Substitutions at the interface of a nanobody and an SGNH esterase domain

The target was an SGNH hydrolase-type esterase domain-containing protein from Cyprinoidei: ITTHSAVAMEIVYPADIKGDKRKASVLLLMDSIGKNIEPQKLFPRQRVLALHCRNTERVHELFTNDDLGSPQCIIIHTGTNDLHRLNEGTAKAMHEMAEKASQTFPTSRVLISTLLPRLDVPPSVIDQINEEVRHSCSSLPNVHLVHHSSVRPWHLYDGLHLNQDGVRIFAKAIKDVALGPILLNP

The starting binder was a nanobody of 122 residues: QVQLQESGGGLVQAGGSLRLSCAVSGSISSLLIVDWYRQAPGKQRELVASLIRYYPSNYADSVKGRFTITRDNAKNTVYLQMNSLKPEDTAVYYCHAAKLIDPDEDEVADYWGQGTQVTVSS

The two are predicted to dock like this:
């Protein structure tokens, strides 16, 4: 597929990904918040496939339309872009995304990385959505949450995207859950 | 389009005060962040103070307690009050603002002023 914004932002097309997607041990699905993550540096001893997923609908499309094999770990950070369309319904959309991931990849560890602050949205809205996602996802057997309480507003260089310190803190939280005792020892 | 115009720089004795102004050509309320940066000769540009929507203002450790960032919505202007100035505060001070232009694509535009020189004599 071809998108105008994807070329300008170095977004990977699904067509480019399809040939290699089944062999990843770690699948990293992120919106622009993750744009400064270097996937191979984060997981240097694993085959990592990073795909841009601007919102929860894109994740559903990917799981429905593509053969992604059976990765050991699937990490998803999206949903913040759903806020302007869904408002309070964003938590339900994130839960449905997590449920779809759990059902599609029953032997994978599914990590749902919760929403970060963003300065166009009051913090109470973000906190409420994250709490609802924590609660609703607690019944999904292979779903684990990554919480980002250490990412603060001063880690957002433009009110939305992470500066260097923010990227380090964000990435560490993801890696700690992905590579912790749960991943190594079920 | 957002345009930023700094003013208020100049020469001041150590221990003195200056107030920098950043006039914004659009509504300040439409901006996610309004910051002051500074750059001394041969040094990297560094963040000095931030107005952060929904949160308390943030300051670099080197200026905390001496500098205060405020805004005046009626004048569409952001201020940096600089007290107890030291020679190491000598730099060009830049106003910076960020505006969300497409929330569905996470597109943010950054705007910079031309800078105003602050020189603190010993």
């Amino acid at each position: 597929i071809t998108t105008h914004s994807a070329v300008a932002m170095e977004i990977v097309y699904p067509a480019d990904i399809k040939g290699d997607k089944r062999k990843a041990s770690v699948l990293l699905l992120m919106d622009s918040i993750g744009k400064n993550i270097e996937p191979q540096k984060l997981f240097p001893r694993q085959r990592v496939l990073a795909l841009h997923c601007r919102n929860t609908e894109r994740v559903h499309e990917l799981f429905t339309n593509d053969d992604l094999g059976s990765p050991q770990c699937i990490i998803i950070h999206t949903g913040t872009n759903d806020l302007h369309r869904l408002n309070e319904g964003t938590a339900k959309a994130m839960h449905e995304m997590a449920e779809k991931a759990s059902q599609t990849f029953p032997t994978s560890r599914v990590l749902i990385s919760t929403l970060l602050p963003r300065l166009d949205v009051p913090p109470s809205v973000i906190d409420q959505i994250n709490e609802e996602v924590r609660h609703s996802c607690s019944s999904l057997p292979n779903v684990h949450l990554v919480h980002h309480s250490s990412v603060r507003p001063w880690h957002l260089y433009d009110g939305l995207h992470l500066n260097q310190d923010g990227v380090r803190i964000f990435a560490k939280a993801i890696k700690d859950v992905a590579l912790g005792p749960i991943l190594l020892n079920p | 389009q957002v345009q930023l115009q700094e003013s208020g720089g100049g020469l001041v004795q150590a221990g003195g005060s200056l107030r920098l102004s950043c006039a914004v050509s659009g509504s300040i309320s439409s901006l996610l962040i309004v910051d002051w940066y500074r750059q001394a000769p041969g040094k990297q540009r560094e963040l000095v103070a931030s107005l952060i929507r929904y949160y308390p203002s943030n300051y670099a450790d080197s200026v905390k307690g001496r500098f205060t960032i405020t805004r005046d919505n009626a004048k569409n202007t952001v201020y940096l009050q600089m007290n107890s100035l030291k020679p190491e505060d000598t730099a060009v001070y830049y106003c910076h603002a960020a505006k969300l232009i497409d929330p569905d694509e996470d597109e943010v535009a950054d705007y910079w002023g031309q800078g105003t020189q602050v020189t603190v004599s010993s």

The site lay mostly on two target loops, P117 to P122 and Y157 to H161, bordered by the helical residues P123, P153 and W154. Another part was formed by target S32, H52, R54, N81 and H84. At the start, the binder's CDR1 touched both loops, CDR2 gathered around target L119, and CDR3 reached from target D158 into the polar region.

Residues are numbered sequentially along each chain, without an antibody numbering scheme. Every structure and every effect on binding was computed, and none was measured. Each step was made on the best design so far, called the template, and was compared with it.

1. The first step paired L32->V with V108->G. In CDR1, L32 had rested against target L119, D120 and G159, while V108 in CDR3 had covered target D158 and L160. The pair ranked lower than the starting design. V32 no longer reached G159, G108 only grazed the target, and binder D106 lost a salt bridge to target R118. Thinner packing probably contributed, though neither substitution could be blamed alone.

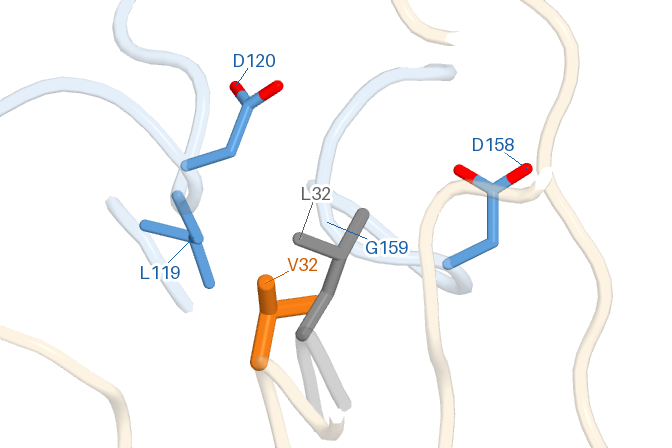
L32->V is shown with target L119, D120, D158 and G159, with the old side chain in gray, the new one in orange and target residues in blue. These views use one predicted model apiece and draw its polar contacts as dashes; the text follows the consensus of the predictions, so the two can differ.

2. Y55->L replaced a CDR2 tyrosine that had lain against target L119, P123 and P153. The variant came out far behind in the prediction. It could not be placed reliably on the target, so its contacts were uncertain. Aromatic rings stack well against prolines, and a branched leucine may have been unable to span this patch.

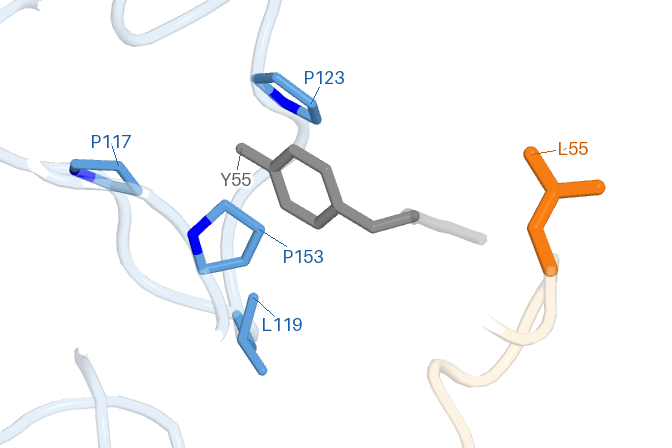
Y55->L is overlaid on the template's pose beside target P117, L119, P123 and P153.

3. Next came D35->E with A98->G. D35 in CDR1 had made no lasting contact, and A98 in CDR3 had touched target D158. Together they were predicted to impair binding. E35 only brushed target L156 and Y157, and G98 kept little contact with D158. Losing the methyl group may have loosened the fit, but that effect was not isolated.

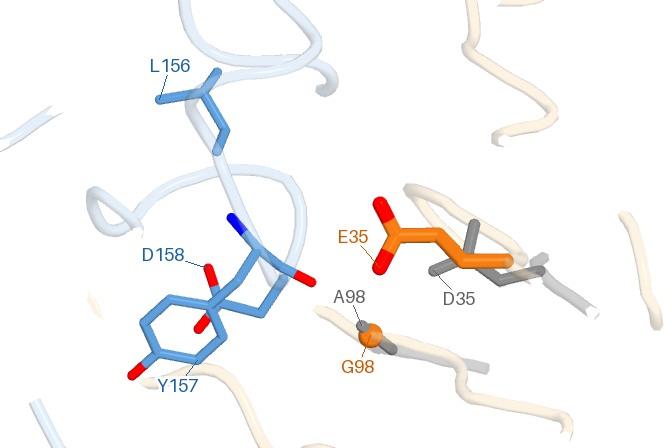
D35->E and A98->G appear with target L156, Y157 and D158.

4. N58->Y changed a CDR2 asparagine that had only just reached target W154. The modelled interface improved, and this design became the template. Y58 packed against the tryptophan, and binder I52 gained contact with target P153, although binder E105 lost its salt bridge to target R54. The longer side chain probably made better use of the broad indole surface.

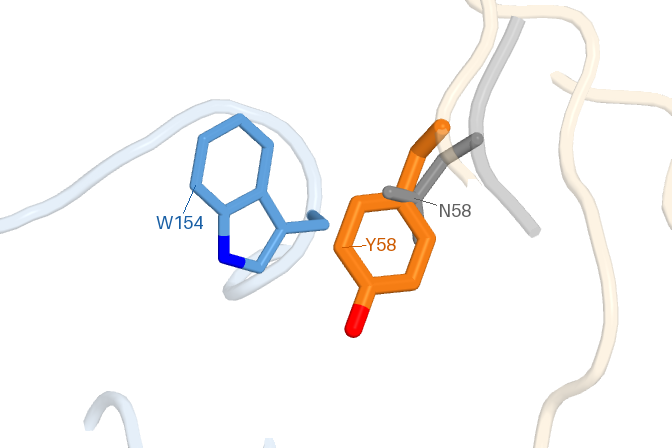
N58->Y is drawn next to target W154.

5. V108->T exchanged a methyl group for a hydroxyl where the binder had met target D158 and L160. This substitution was predicted to boost binding and was carried forward. T108 kept both packing contacts and added a hydrogen bond to D158, while the salt bridge from binder E105 returned. Threonine likely suited the spot because it preserved valine's shape while giving the carboxylate a polar partner.

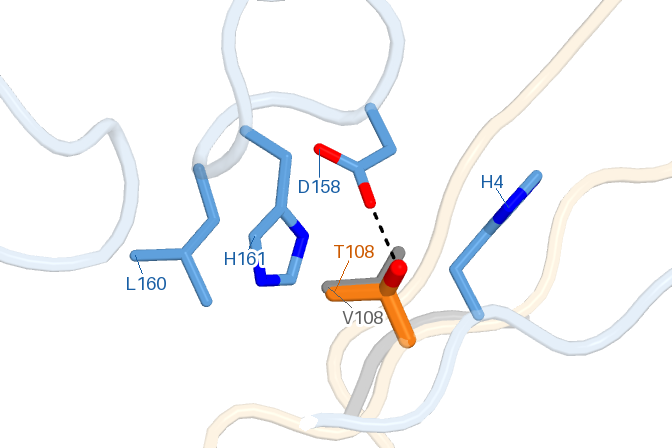
V108->T sits among target H4, D158, L160 and H161.

6. At the end of CDR3, Y111->F removed the hydroxyl from a residue with no stable target contact. The ranking was essentially unchanged, so the template stayed. F111 touched target I1, at the very start of the chain, a contact that seemed to count for little.

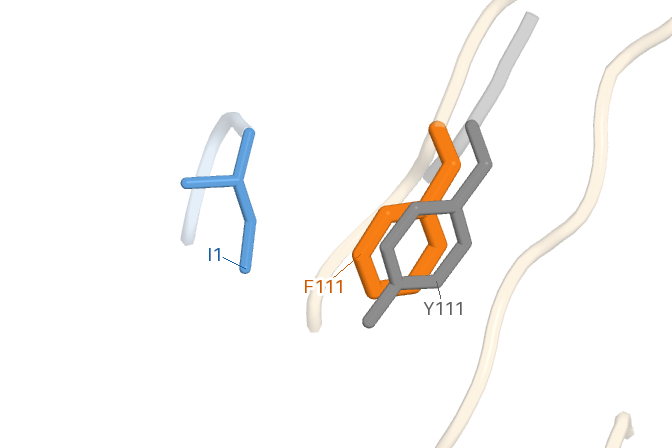
Y111->F is shown beside target I1.

7. I52->V shortened a CDR2 side chain that by then touched target L119, P153 and W154. The prediction put the variant behind the template. Valine held on to L119 alone, which suggested that it was too short to fill the space toward the other two residues.

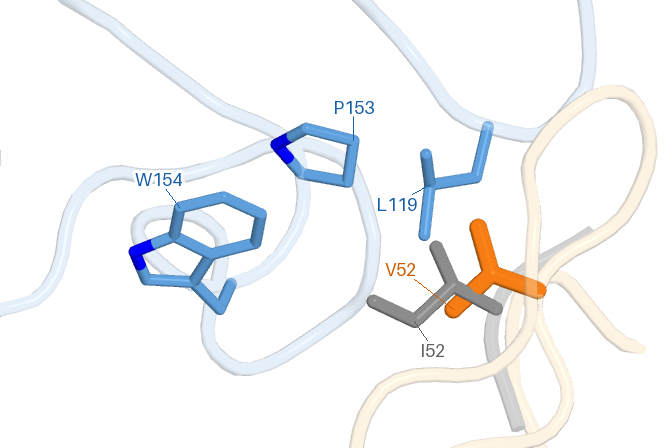
I52->V appears with target L119, P153 and W154.

8. This step combined Y58->N with Y111->G. Y58 had leaned on target W154, whereas Y111 had no regular partner. The modelled interface deteriorated. N58 still met W154, and binder D106 gained packing with target N81 but lost its salt bridge to target R118. A smaller surface at position 58 or a more flexible CDR3 could have been responsible.

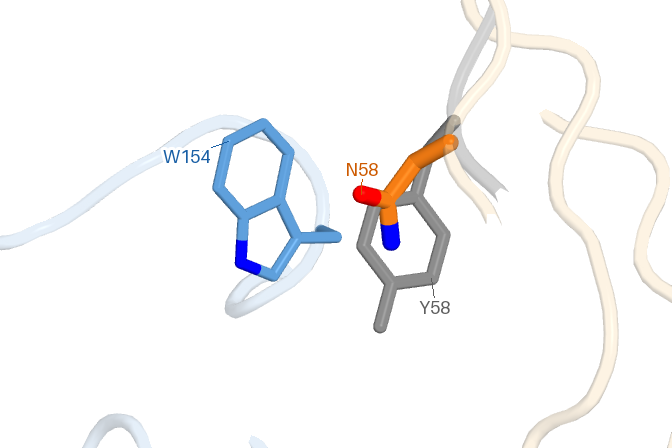
Y58->N is drawn with target W154.

9. E107->N took a negative charge from a CDR3 position that had no persistent contact with the target. Predicted binding stayed about level, and the substitution was not kept. N107 touched target S5, while binder D106 lost its salt bridge to target R118. The two changes may have offset each other, or both may have been minor.

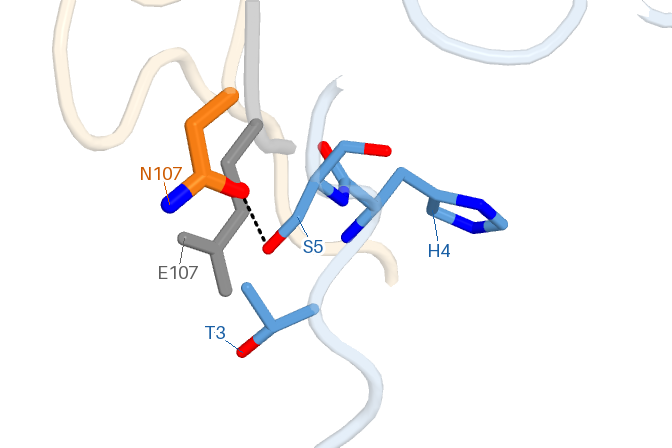
E107->N lies alongside target T3, H4 and S5.

10. R53->V put a short, branched residue in place of a CDR2 arginine that had rested on target L119. The design ranked lower. V53 found no steady contact. The long hydrocarbon stem of arginine can serve as a packing surface, and valine probably lacked its reach.

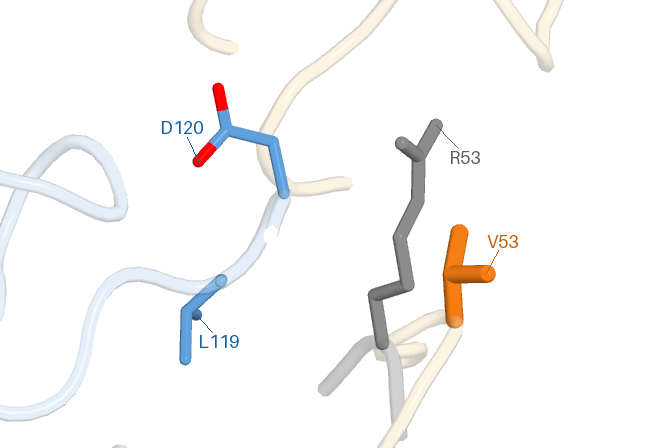
R53->V is shown near target L119 and D120.

11. R53->F placed an aromatic ring at the same position, again replacing the arginine that touched target L119. This was predicted to diminish binding. F53 made no lasting contact, and although binder Y54 gained target D120, CDR1 lost contacts with target L119 and G159. Hydrophobic bulk apparently could not stand in for the flexible, charged arginine.

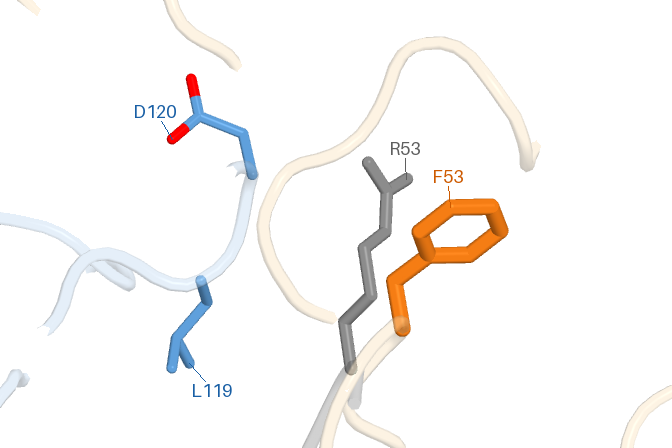
R53->F is shown near target L119 and D120.

12. Y58->N was then made alone, exchanging the tyrosine on target W154 for the original asparagine. It came out behind in the prediction. N58 still touched W154, so the difference probably lay in how well the tryptophan was covered. This agreed with step 4 and showed that the reversion could have accounted for step 8.

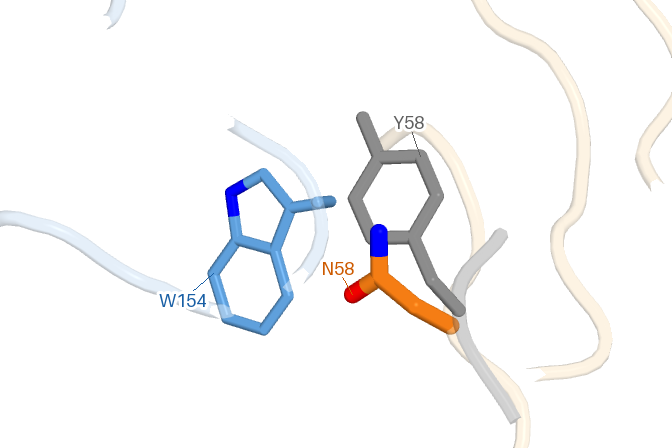
Y58->N appears beside target W154.

13. Y111->L introduced an aliphatic side chain where the binder's tyrosine had no consistent target partner. The variant ranked below the template. L111 had no partner either, and the only new contact joined binder D104 to target H84, so the contacts did not explain the result. Since phenylalanine had been tolerated, a ring here may have supported the nanobody's own structure.

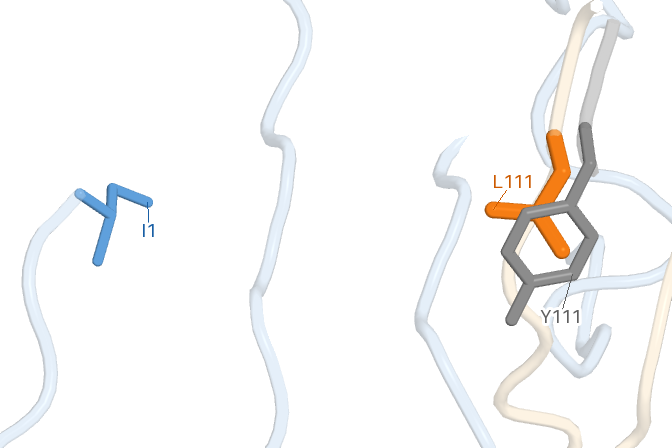
Y111->L is drawn with target I1.

14. Two CDR2 tyrosines changed together in Y54->G and Y58->H. Y54 had stretched across target L119, V121, P122 and P123, and Y58 had lain on target W154. The modelled interface deteriorated sharply. H58 stayed against W154, but G54 held none of the old contacts, and CDR1 lost touch with target D120 and G159. Removal of the Y54 ring was the likelier cause, though it was never tested alone.

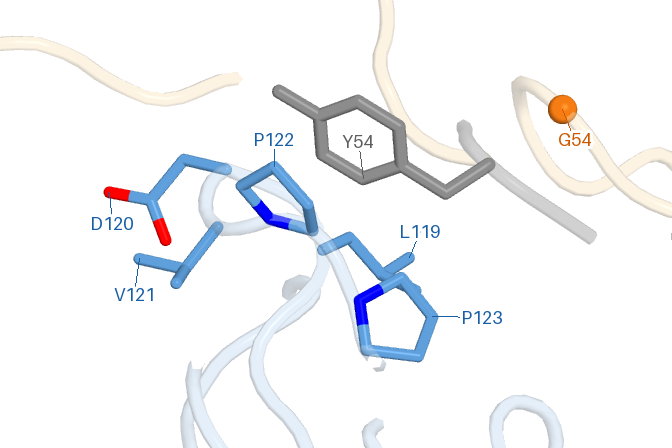
Y54->G is set against target L119, D120, V121, P122 and P123.

15. I52->L was made along with D106->G. I52 had touched target L119, P153 and W154. In CDR3, D106 had formed hydrogen bonds to target S32 and N81, a salt bridge to R118, a packing contact with L160 and a backbone hydrogen bond to H161. The pair came out ahead in the prediction and became the template. L52 touched only P153, while G106 bonded through its backbone to N81 and H161. With so many contacts lost, the gain had no obvious explanation. Glycine may have let the loop settle without burying a charge, but either substitution could have been responsible.

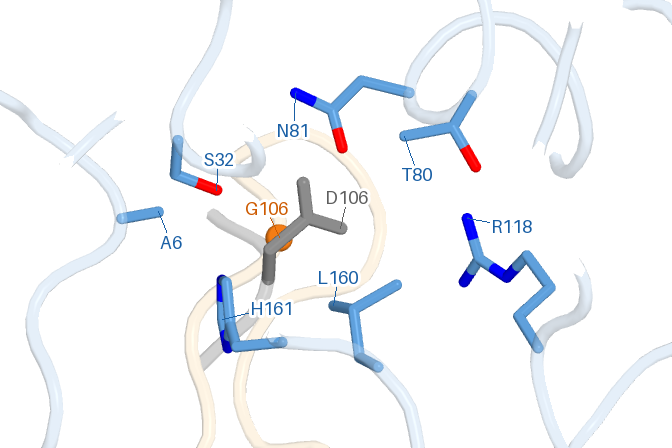
D106->G is surrounded by target A6, S32, T80, N81, R118, L160 and H161.

16. A98->P and P103->T added one proline to CDR3 and removed another. A98 had sat against target D158, and P103 against target H84. The combination was predicted to impair binding severely. No dependable pose emerged from which to read contacts. Because proline restricts the backbone, either substitution might have distorted the loop.

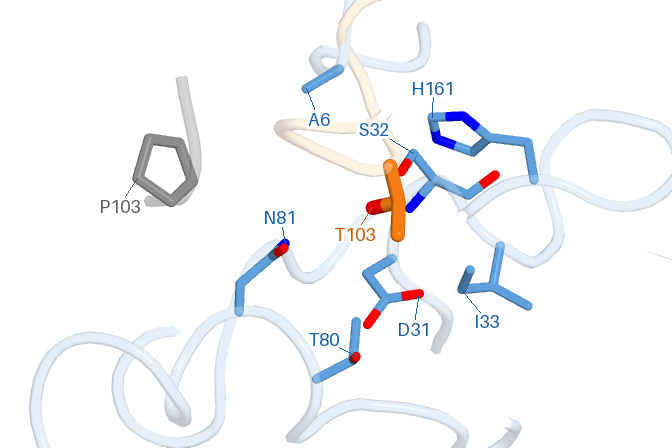
P103->T is overlaid on the template's pose with target A6, D31, S32, I33, T80, N81 and H161.

17. Y58->E was coupled with D110->Q. Y58 had packed against target W154, while D110 in CDR3 had shared a backbone hydrogen bond with target T2 and also bonded to target H4. The design ranked higher, and both substitutions were kept. E58 remained on W154, and Q110 lay against target Y157. Binder E105 gained hydrogen bonds to target S32 and H52, though binder L52 and Y54 lost target P153 and L119, respectively. Removing a negative charge near target D158 may have helped, and glutamate perhaps had enough length to cover W154, but their effects were not separated.

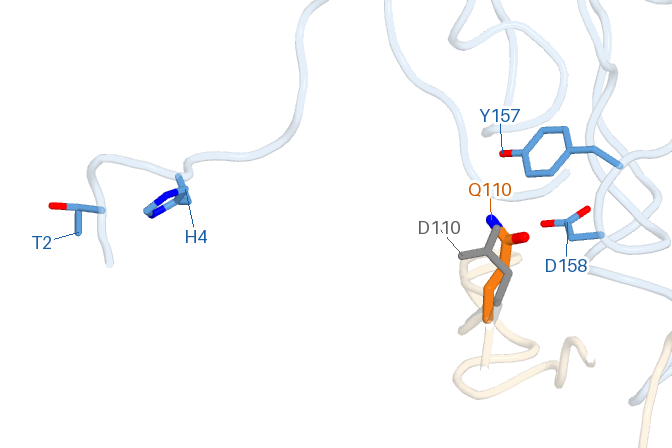
D110->Q appears with target T2, H4, Y157 and D158.

18. L52->I was joined by D104->S. L52 had only skimmed target L119 and P153, and D104 in CDR3 had formed a hydrogen bond to target H84. The two were predicted to diminish binding and were dropped. I52 regained packing with L119 and P153, but S104 made only faint contacts, and binder E105 lost its bond to target H52. The polar losses may have outweighed the restored packing, although neither substitution was isolated.

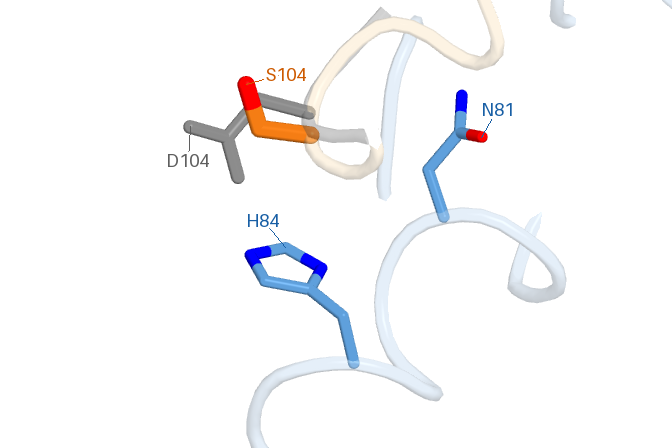
D104->S is shown with target N81 and H84.

The best design overall came from step 17. It carried I52->L, N58->E, D106->G, V108->T and D110->Q, ranked far higher than the start, and had a confidently predicted interface.

Its sequence was: QVQLQESGGGLVQAGGSLRLSCAVSGSISSLLIVDWYRQAPGKQRELVASLLRYYPSEYADSVKGRFTITRDNAKNTVYLQMNSLKPEDTAVYYCHAAKLIDPDEGETAQYWGQGTQVTVSS

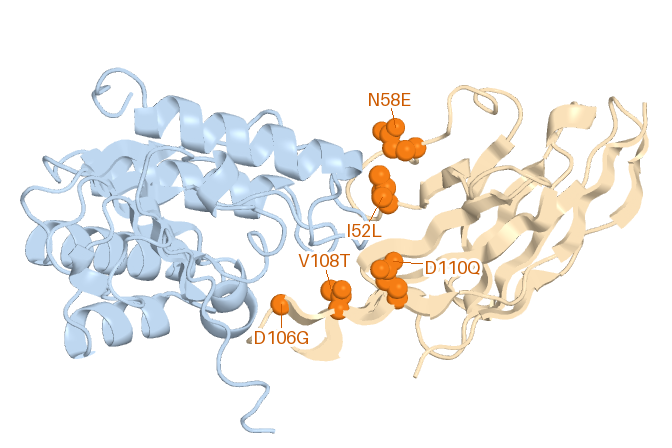
The final complex is shown with the target in pale blue, the binder in pale orange and the side chains that differ from the start as orange spheres.

Taken together, the predictions favored a binder that laid aromatic rings on the target's leucine and proline patch. Binder Y54 covered target D120 to P123, and Y55 spanned target L119, P123 and P153. The aliphatic binder residues L32, I33 and A98 filled in around target D158 and the neighboring loop. The clearest polar preference was threonine at binder position 108, which packed against target L160 while bonding to D158. Facing target W154, position 58 did better with tyrosine than asparagine, and glutamate also served when accompanied by Q110.

In CDR3, the favored arrangement had binder D104 bonded to target H84, E105 paired with target R54, the G106 backbone bonded to target N81 and H161, and a neutral Q110 against target Y157. Support for G106 and Q110, as for L52, came only from paired substitutions.

The predictions argued against leucine at binder positions 55 and 111, valine at 52, and valine or phenylalanine in place of R53. Less directly, they also discouraged stripping the side chains from positions 54, 98 or 108 and rearranging the prolines of CDR3.